The target was a Chryseobacterium protein containing the C-terminal domain of the chromosomal replication initiator DnaA. The site was a mostly helical surface with an adjoining loop, mixing charged side chains with aromatic and aliphatic patches. The binder was a nanobody.

Target sequence: MSDKSSVLKKVKKIVSTEVGITGAELVSQCRKQEFVYARMIFTCICNKRFGITQKEIAEYLKLKQPMISLYLSNTVKDLQHNERFRRKYNACYDRLNKLEEFHDKIEARNRILSK

Starting nanobody: DVQLVESGGGLVQAGGSLRLSCAASGFTLNDYNMYWGRQAPGKGREWVSGIIRGVGNTAYASSVKGRFTISRDNAKNTLYLQMNNLKPEDTALYYCVKAKAFGLSFRRALENADYWGQGTQVTVSS

Predicted structure:
């Protein structure tokens, strides 16, 4: 499994859990607002935090690349103007950070023990 | 050419504050994930803080969380680290880091550094 595929799956799991939808619903074509918000948060984290390209995200979500560009621009607007969206986004980001903090502590301990 | 120039270090008593600056040139700071790292004498490099390109989410090492604040000024193309309630264990050479495009982990950014500066020394006396 490629490193980028691993990131996409991890972010899908985090976002779907925090939004309260399934992974299948996140990658679906349904235009329900909570699913669209989940795809927007997923897209922003994958692209901005991890550097996964818009083309790669489009392929994963089975969407056209202009839709991914729209998700990114709308996320910037909603972070500024939409409290409900901002709270969901921040919860996803915080969960990701906590998981990475835990992973980093385990890796640091393993390096010390293996010396 | 890409350059990262840190400043604002110095000698400060425990409990004090410092504000570090990192002036970036040769690239637009907001287009890249940016980090602060530090290296204490005789120790390995430690990731301190990061800020995500564009959207500006931040993250901190547990040892500095609540005391340090990363920020940026896109108009000045400058990254900052506000350090409050400094402790002797914060003594280190502090440097900013421009990340590569792809990274598995925000906190492992020092392994994926594209460029880093020479650093600014922070010394905290007890």
């Amino acid at each position: 499994m490629s490193d980028k595929s691993s990131v996409l799956k991890k972010v899908k799991k985090i976002v779907s859990t925090e939004v309260g939808i399934t992974g299948a619903e996140l990658v679906s074509q349904c235009r329900k607002q909570e699913f669209v918000y989940a795809r927007m948060i997923f897209t922003c984290i994958c692209n901005k935090r991890f550097g996964i390209t818009q083309k790669e995200i489009a392929e994963y979500l089975k969407l056209k690349q202009p839709m991914i560009s729209l998700y990114l621009s709308n996320t910037v607007k909603d972070l500024q103007h939409n409290e409900r969206f901002r709270r969901k986004y921040n919860a996803c980001y915080d969960r990701l950070n906590k998981l990475e903090e835990f992973h980093d502590k385990i890796e640091a301990r393993n390096r010390i023990l293996s010396k | 050419d890409v350059q990262l120039v840190e400043s604002g270090g110095g000698l400060v008593q425990a409990g004090g504050s410092l504000r570090l600056s990192c002036a970036a040139s040769g690239f637009t700071l907001n287009d890249y994930n940016m980090y602060w790292g530090r290296q204490a004498p005789g120790k390995g490099r430690e990731w301190v803080s990061g800020i995500i390109r564009g959207v500006g989410n931040t993250a901190y090492a547990s040892s500095v969380k609540g005391r340090f604040t990363i920020s940026r000024d896109n108009a000045k193309n400058t990254l900052y680290l506000q350090m409050n309630n400094l402790k002797p264990e914060d003594t280190a050479l502090y440097y900013c880091v421009k990340a590569k495009a792809f990274g598995l982990s925000f906190r492992r950014a020092l392994e994926n550094a594209d460029y880093w500066g020479q650093g600014t020394q922070v010394t905290v006396s007890s």

Residues are numbered sequentially along each chain, without an antibody numbering scheme. All structures and binding effects here were computed, not measured. Each mutant was built from and compared with the working design, the best so far.

## Mutant 1: R53L/S105W

The nanobody's R53, in CDR2, hydrogen-bonded to target N47 and lay against the like-charged K48. S105, in CDR3, grazed target F50 and E100. Predicted affinity was lower with R53L/S105W, and no reliable binding arrangement emerged. Lost hydrogen bonds or tryptophan's bulk could have been responsible.

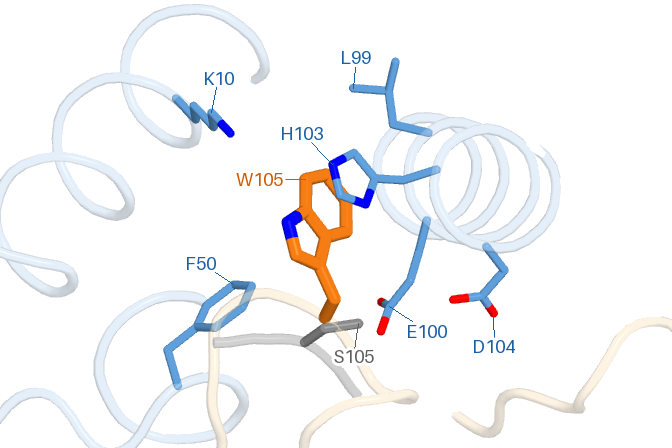
S105W near target F50 and E100, with the old side chain gray, the new one orange and target residues blue. Throughout, dashed lines are the polar contacts of just the one model drawn; the description keeps to bonds found in a majority of the models.

## Mutant 2: R53W/N57Y

This pair replaced R53, the partner of target N47 and K48, and CDR2's N57, which hydrogen-bonded to target Y89 and rested against Y89 and Y93. The mutant was a much poorer predicted binder, with an uncertain position on the target. Either large ring may have been hard to accommodate.

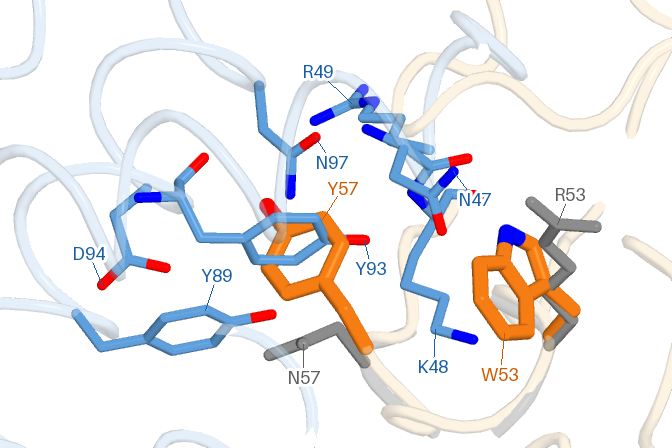
R53W/N57Y laid onto the earlier design's pose, near target N47, K48, Y89 and Y93.

## Mutant 3: I52Q/N57Y

The nanobody's I52, in CDR2, nestled against target K48, R49 and Y93, while N57 met target Y89 and Y93. Replacing both was expected to reduce affinity sharply and gave no dependable complex. Glutamine may suit the nonpolar stems of lysine and arginine poorly, but N57Y could equally explain the loss.

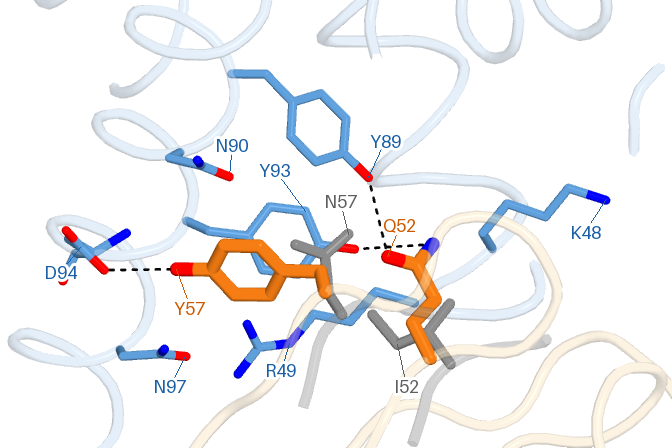
I52Q/N57Y beside target K48, R49, Y89 and Y93.

## Mutant 4: F102N

In CDR3, F102 lay across target D3, K4, V7 and I52. Asparagine there was computed to be highly unfavorable, and the nanobody could not be placed reliably. A small polar amide probably could not replace the ring's cover over the target's valine and isoleucine.

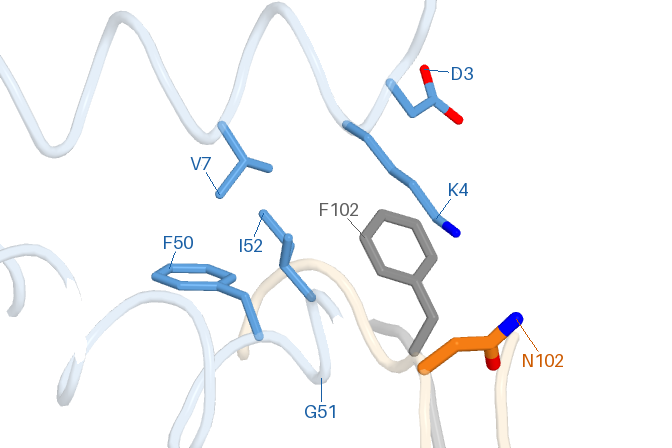
F102N among target D3, K4, V7 and I52.

## Mutant 5: N33Y/N57Y

CDR1's N33 hydrogen-bonded to the backbone of target K48 and R49, and N57 to target Y89. With tyrosine at both positions, predicted affinity was far lower and the docking was uncertain. Either compact amide may have mattered.

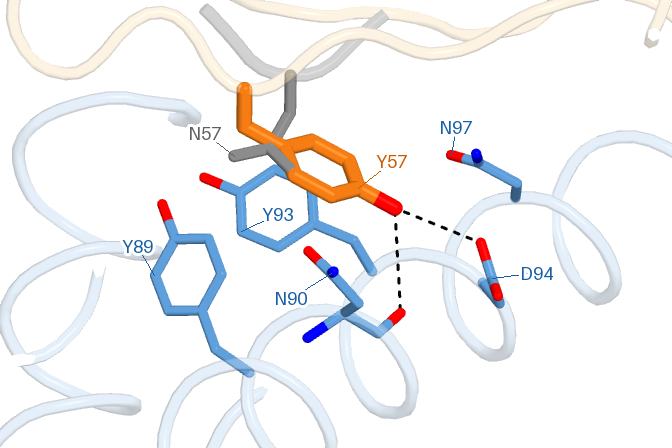
N57Y near target Y89 and Y93.

## Mutant 6: N33Y/T58S

Here N33, bonded to the target's K48 and R49 backbone, changed alongside CDR2's T58, whose own backbone bonded to target Y93. The result was a far poorer predicted binder without a trustworthy pose. Serine retains the backbone groups, so tyrosine was the likelier cause, though the pair could not establish that.

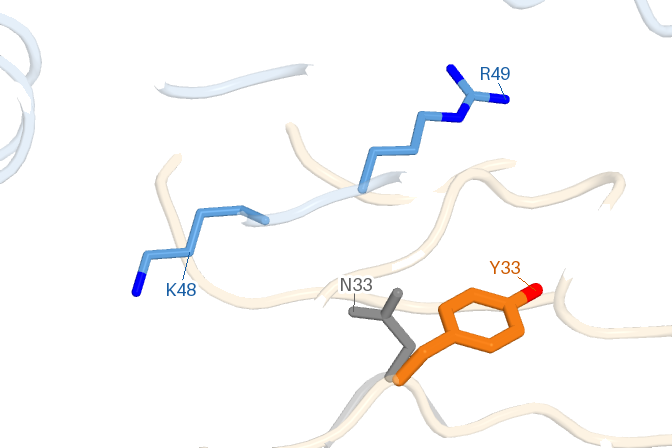
N33Y laid onto the earlier design's pose, beside target K48 and R49.

## Mutant 7: V55L

V55, in CDR2, touched target L79. Lengthening it to leucine was expected to enhance affinity, and this mutant became the working design.

L55 reached target V76 as well as L79, plausibly filling that hydrophobic patch better. Elsewhere, S105 and the R107 backbone gained hydrogen bonds to target E100, while N33 lost its bond to the target's K48 backbone and R53 its bonds to target N47. The benefit may therefore have extended beyond local packing.

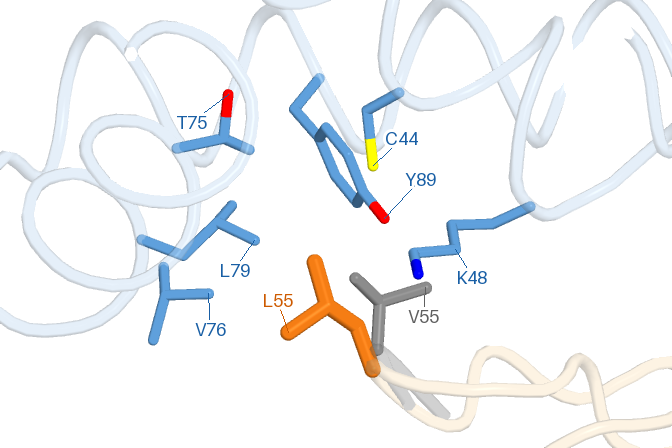
V55L near target V76, L79 and Y89.

## Mutant 8: G103L/L104V

In CDR3, G103 made a backbone-to-backbone hydrogen bond with target F50, and L104 leaned on target D3. G103L/L104V was a better predicted binder, so both edits joined V55L in the working design.

L103 kept the F50 bond. V104 still touched D3, and its backbone now bonded to target K10. Replacing glycine and adding a beta-branched residue may have steadied the loop, but neither edit can be credited alone.

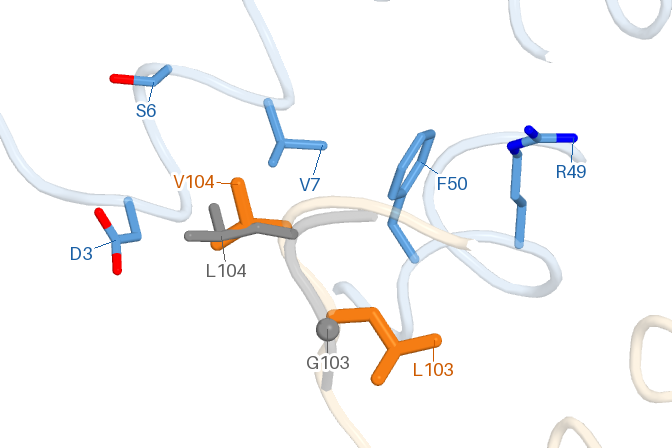
G103L/L104V near target D3, V7 and F50.

## Mutant 9: I52V

This edit trimmed the nanobody's I52, which sat against target K48, R49 and Y93. Predicted affinity was essentially unchanged, and the working design kept isoleucine. Valine held on to K48 and R49 but lost Y93, suggesting that this particular contact added little.

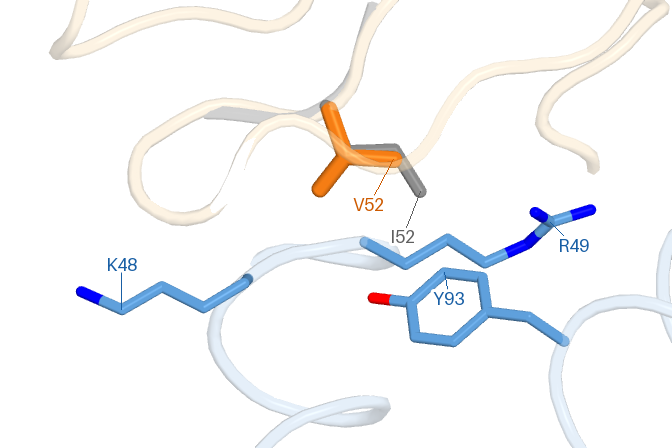
I52V beside target K48, R49 and Y93.

## Mutant 10: F102G/F106S

F102 covered target D3, K4, V7 and I52, while F106 lay against target R49 and bonded through its backbone to target E100. Removing both CDR3 rings was computed to be strongly unfavorable, leaving no credible pose. Lost packing was the likely reason, although F106's share remained unknown.

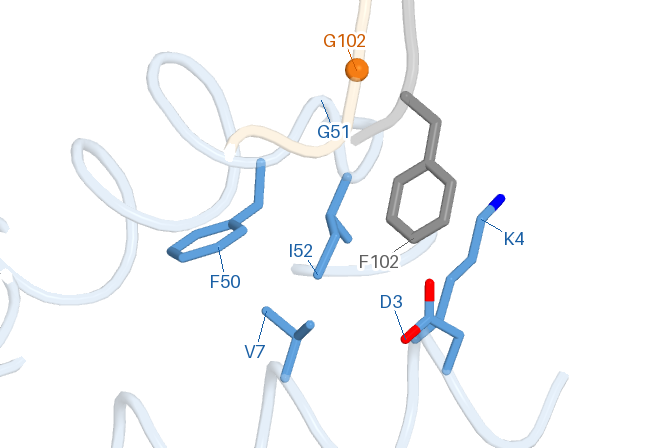
F102G among target D3, K4, V7 and I52.

## Mutant 11: N33Y

In the working design, N33 hydrogen-bonded to the backbone of target R49. Tyrosine alone was expected to reduce affinity greatly, and the complex could not be modelled with confidence. A bulky ring probably could not fit so close to the target's main chain, which may also explain mutants 5 and 6.

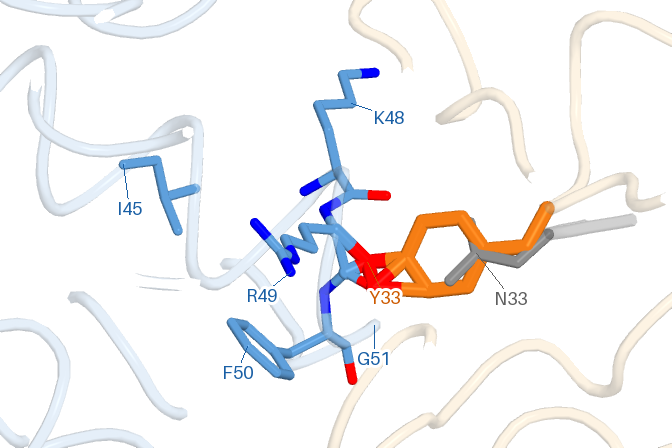
N33Y near target K48, R49 and F50.

## Mutant 12: R53Y

R53 now rested against target K48 and hydrogen-bonded to its backbone. Predicted affinity was much lower with tyrosine, and no dependable placement was found. A rigid, neutral ring may have been a poor substitute for arginine's long, flexible, charged side chain.

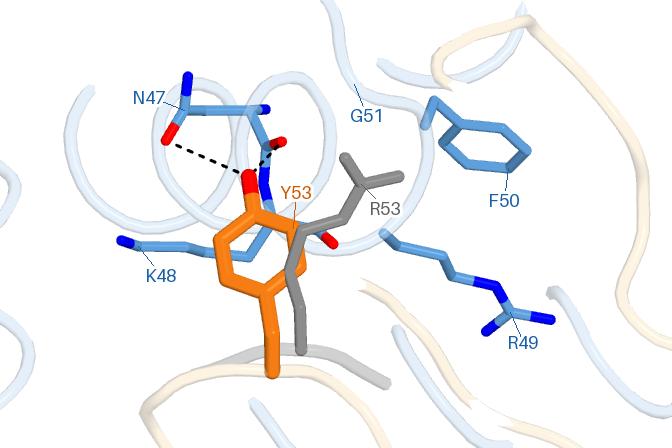
R53Y beside target N47 and K48.

## Mutant 13: R53Q

Glutamine was next to replace R53 at its contact with target K48. It gave a much poorer predicted binder.

Yet Q53 kept both the packing and the bond to K48's backbone. N33 regained its bond to that backbone, while V104 lost its bond to target K10. These contacts did not explain so large a drop, and arginine's reach or charge may have mattered in less direct ways.

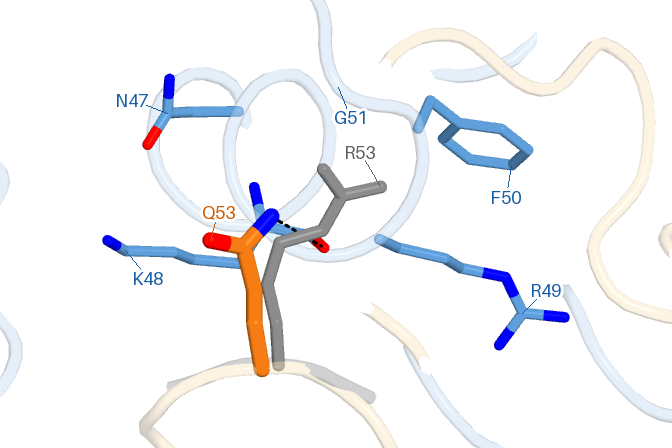
R53Q beside target N47 and K48.

## Mutant 14: L55Y

By this stage, L55 lay against target L79 and Y89. Tyrosine there was computed to be very unfavorable.

Y55 touched the same residues, but the nanobody shifted. F102 lost contact with target V7, and the backbone bonds from V104 to target K10 and from R107 to target E100 disappeared. The patch apparently had room for leucine, whereas the larger ring disturbed CDR3's fit.

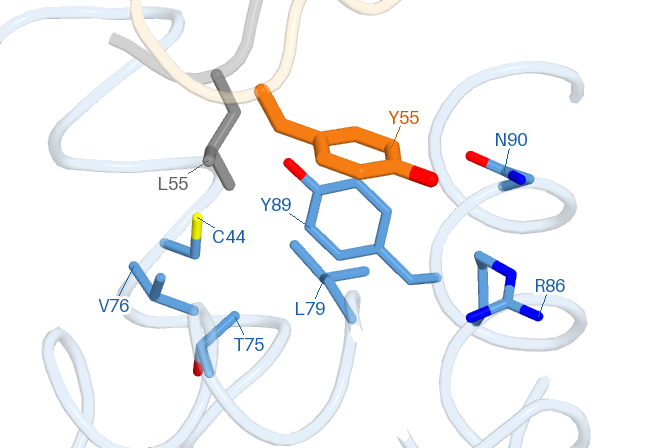
L55Y near target V76, L79 and Y89.

## Mutant 15: N33Q

This edit added a methylene to N33, the partner of the target's R49 backbone. Predicted affinity was far lower.

Q33 bonded to the backbone of both target K48 and R49 and pressed against R49, but V104 lost its bond to target K10. Extra local contacts thus brought no predicted benefit. Like tyrosine, glutamine may have been too large, though the contacts did not clearly show why.

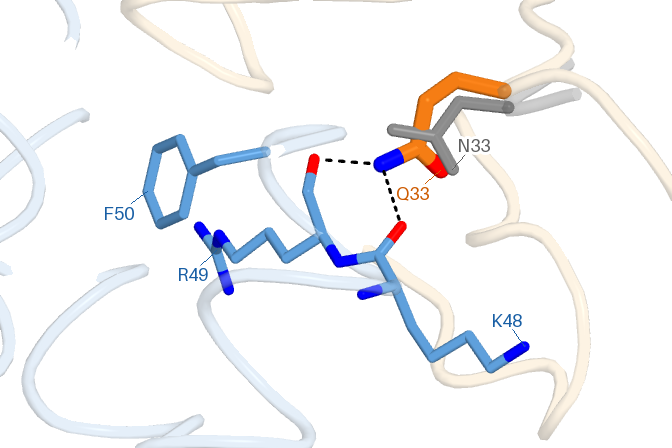
N33Q beside target K48, R49 and F50.

## Mutant 16: R53E/F102I

R53 held target K48, and F102 spanned target D3, K4, V7 and I52. Changing both was expected to reduce affinity severely, and the binding arrangement was unresolved. Glutamate might seem a natural partner for lysine, but R53's hydrogen bond had gone to the backbone. Losing either the arginine or the ring could have sufficed.

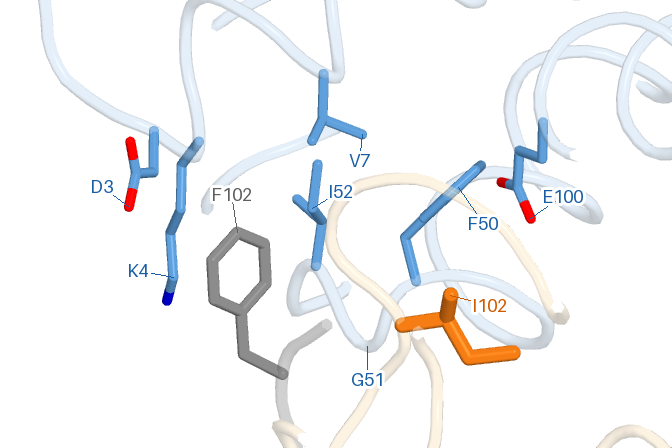
F102I laid onto the earlier design's pose, near target D3, K4, V7 and I52.

## Mutant 17: A59T/L103Y

CDR2's A59 only brushed target N97, and L103 bonded backbone to backbone with target F50. A59T/L103Y was a far poorer predicted binder and lacked a reliable pose. Either larger side chain may have crowded the interface.

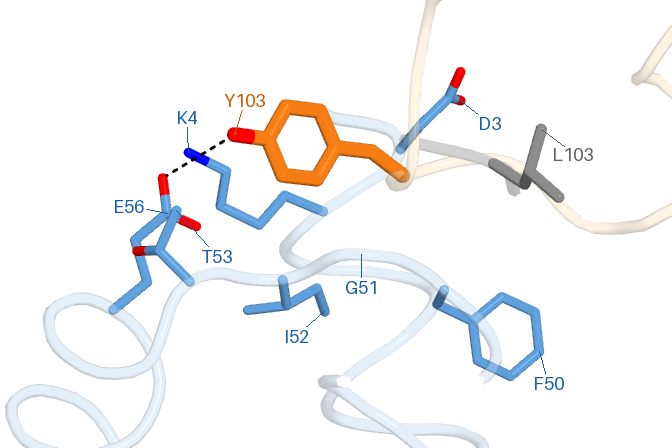
L103Y near target F50, G51 and I52.

## What the target wants

The best design was mutant 8, carrying V55L/G103L/L104V. It was a far better predicted binder than the starting nanobody, with a confidently modelled interface.

Final nanobody: DVQLVESGGGLVQAGGSLRLSCAASGFTLNDYNMYWGRQAPGKGREWVSGIIRGLGNTAYASSVKGRFTISRDNAKNTLYLQMNNLKPEDTALYYCVKAKAFLVSFRRALENADYWGQGTQVTVSS

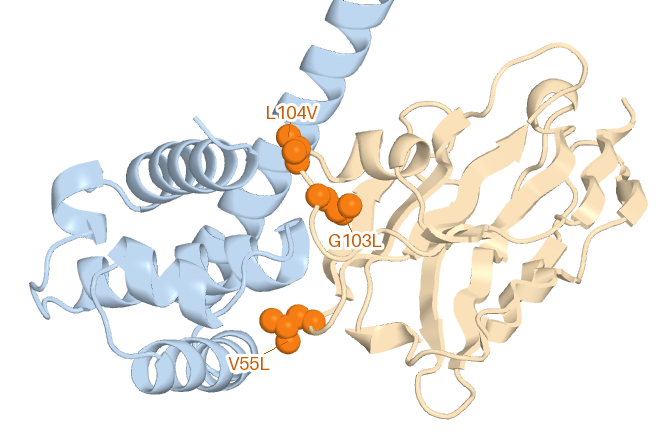
The final complex, with the target pale blue, the nanobody pale orange and side chains that differ from the start as orange spheres.

Around target K48 and R49, the predictions favored a compact asparagine at nanobody position 33, arginine at 53, and isoleucine or valine at 52. The target's L79 and Y89 patch suited a mid-sized aliphatic residue at 55, with leucine preferred over valine and tyrosine. N57 met target Y89 and Y93, but was never changed alone.

In CDR3, the predictions favored keeping phenylalanine at 102 over target V7 and I52, and the L103/V104 pair, whose backbone bonded to target F50 and K10. Other contacts were not tested individually: F106 against target R49, hydrogen bonds from positions 105 to 107 to target E100, and salt bridges from R107 to target D104 and framework K65 to target E101.

The predictions argued against enlarging nanobody position 33, replacing R53, putting a small polar residue at 102, or placing tyrosine at 55, even where local contacts survived.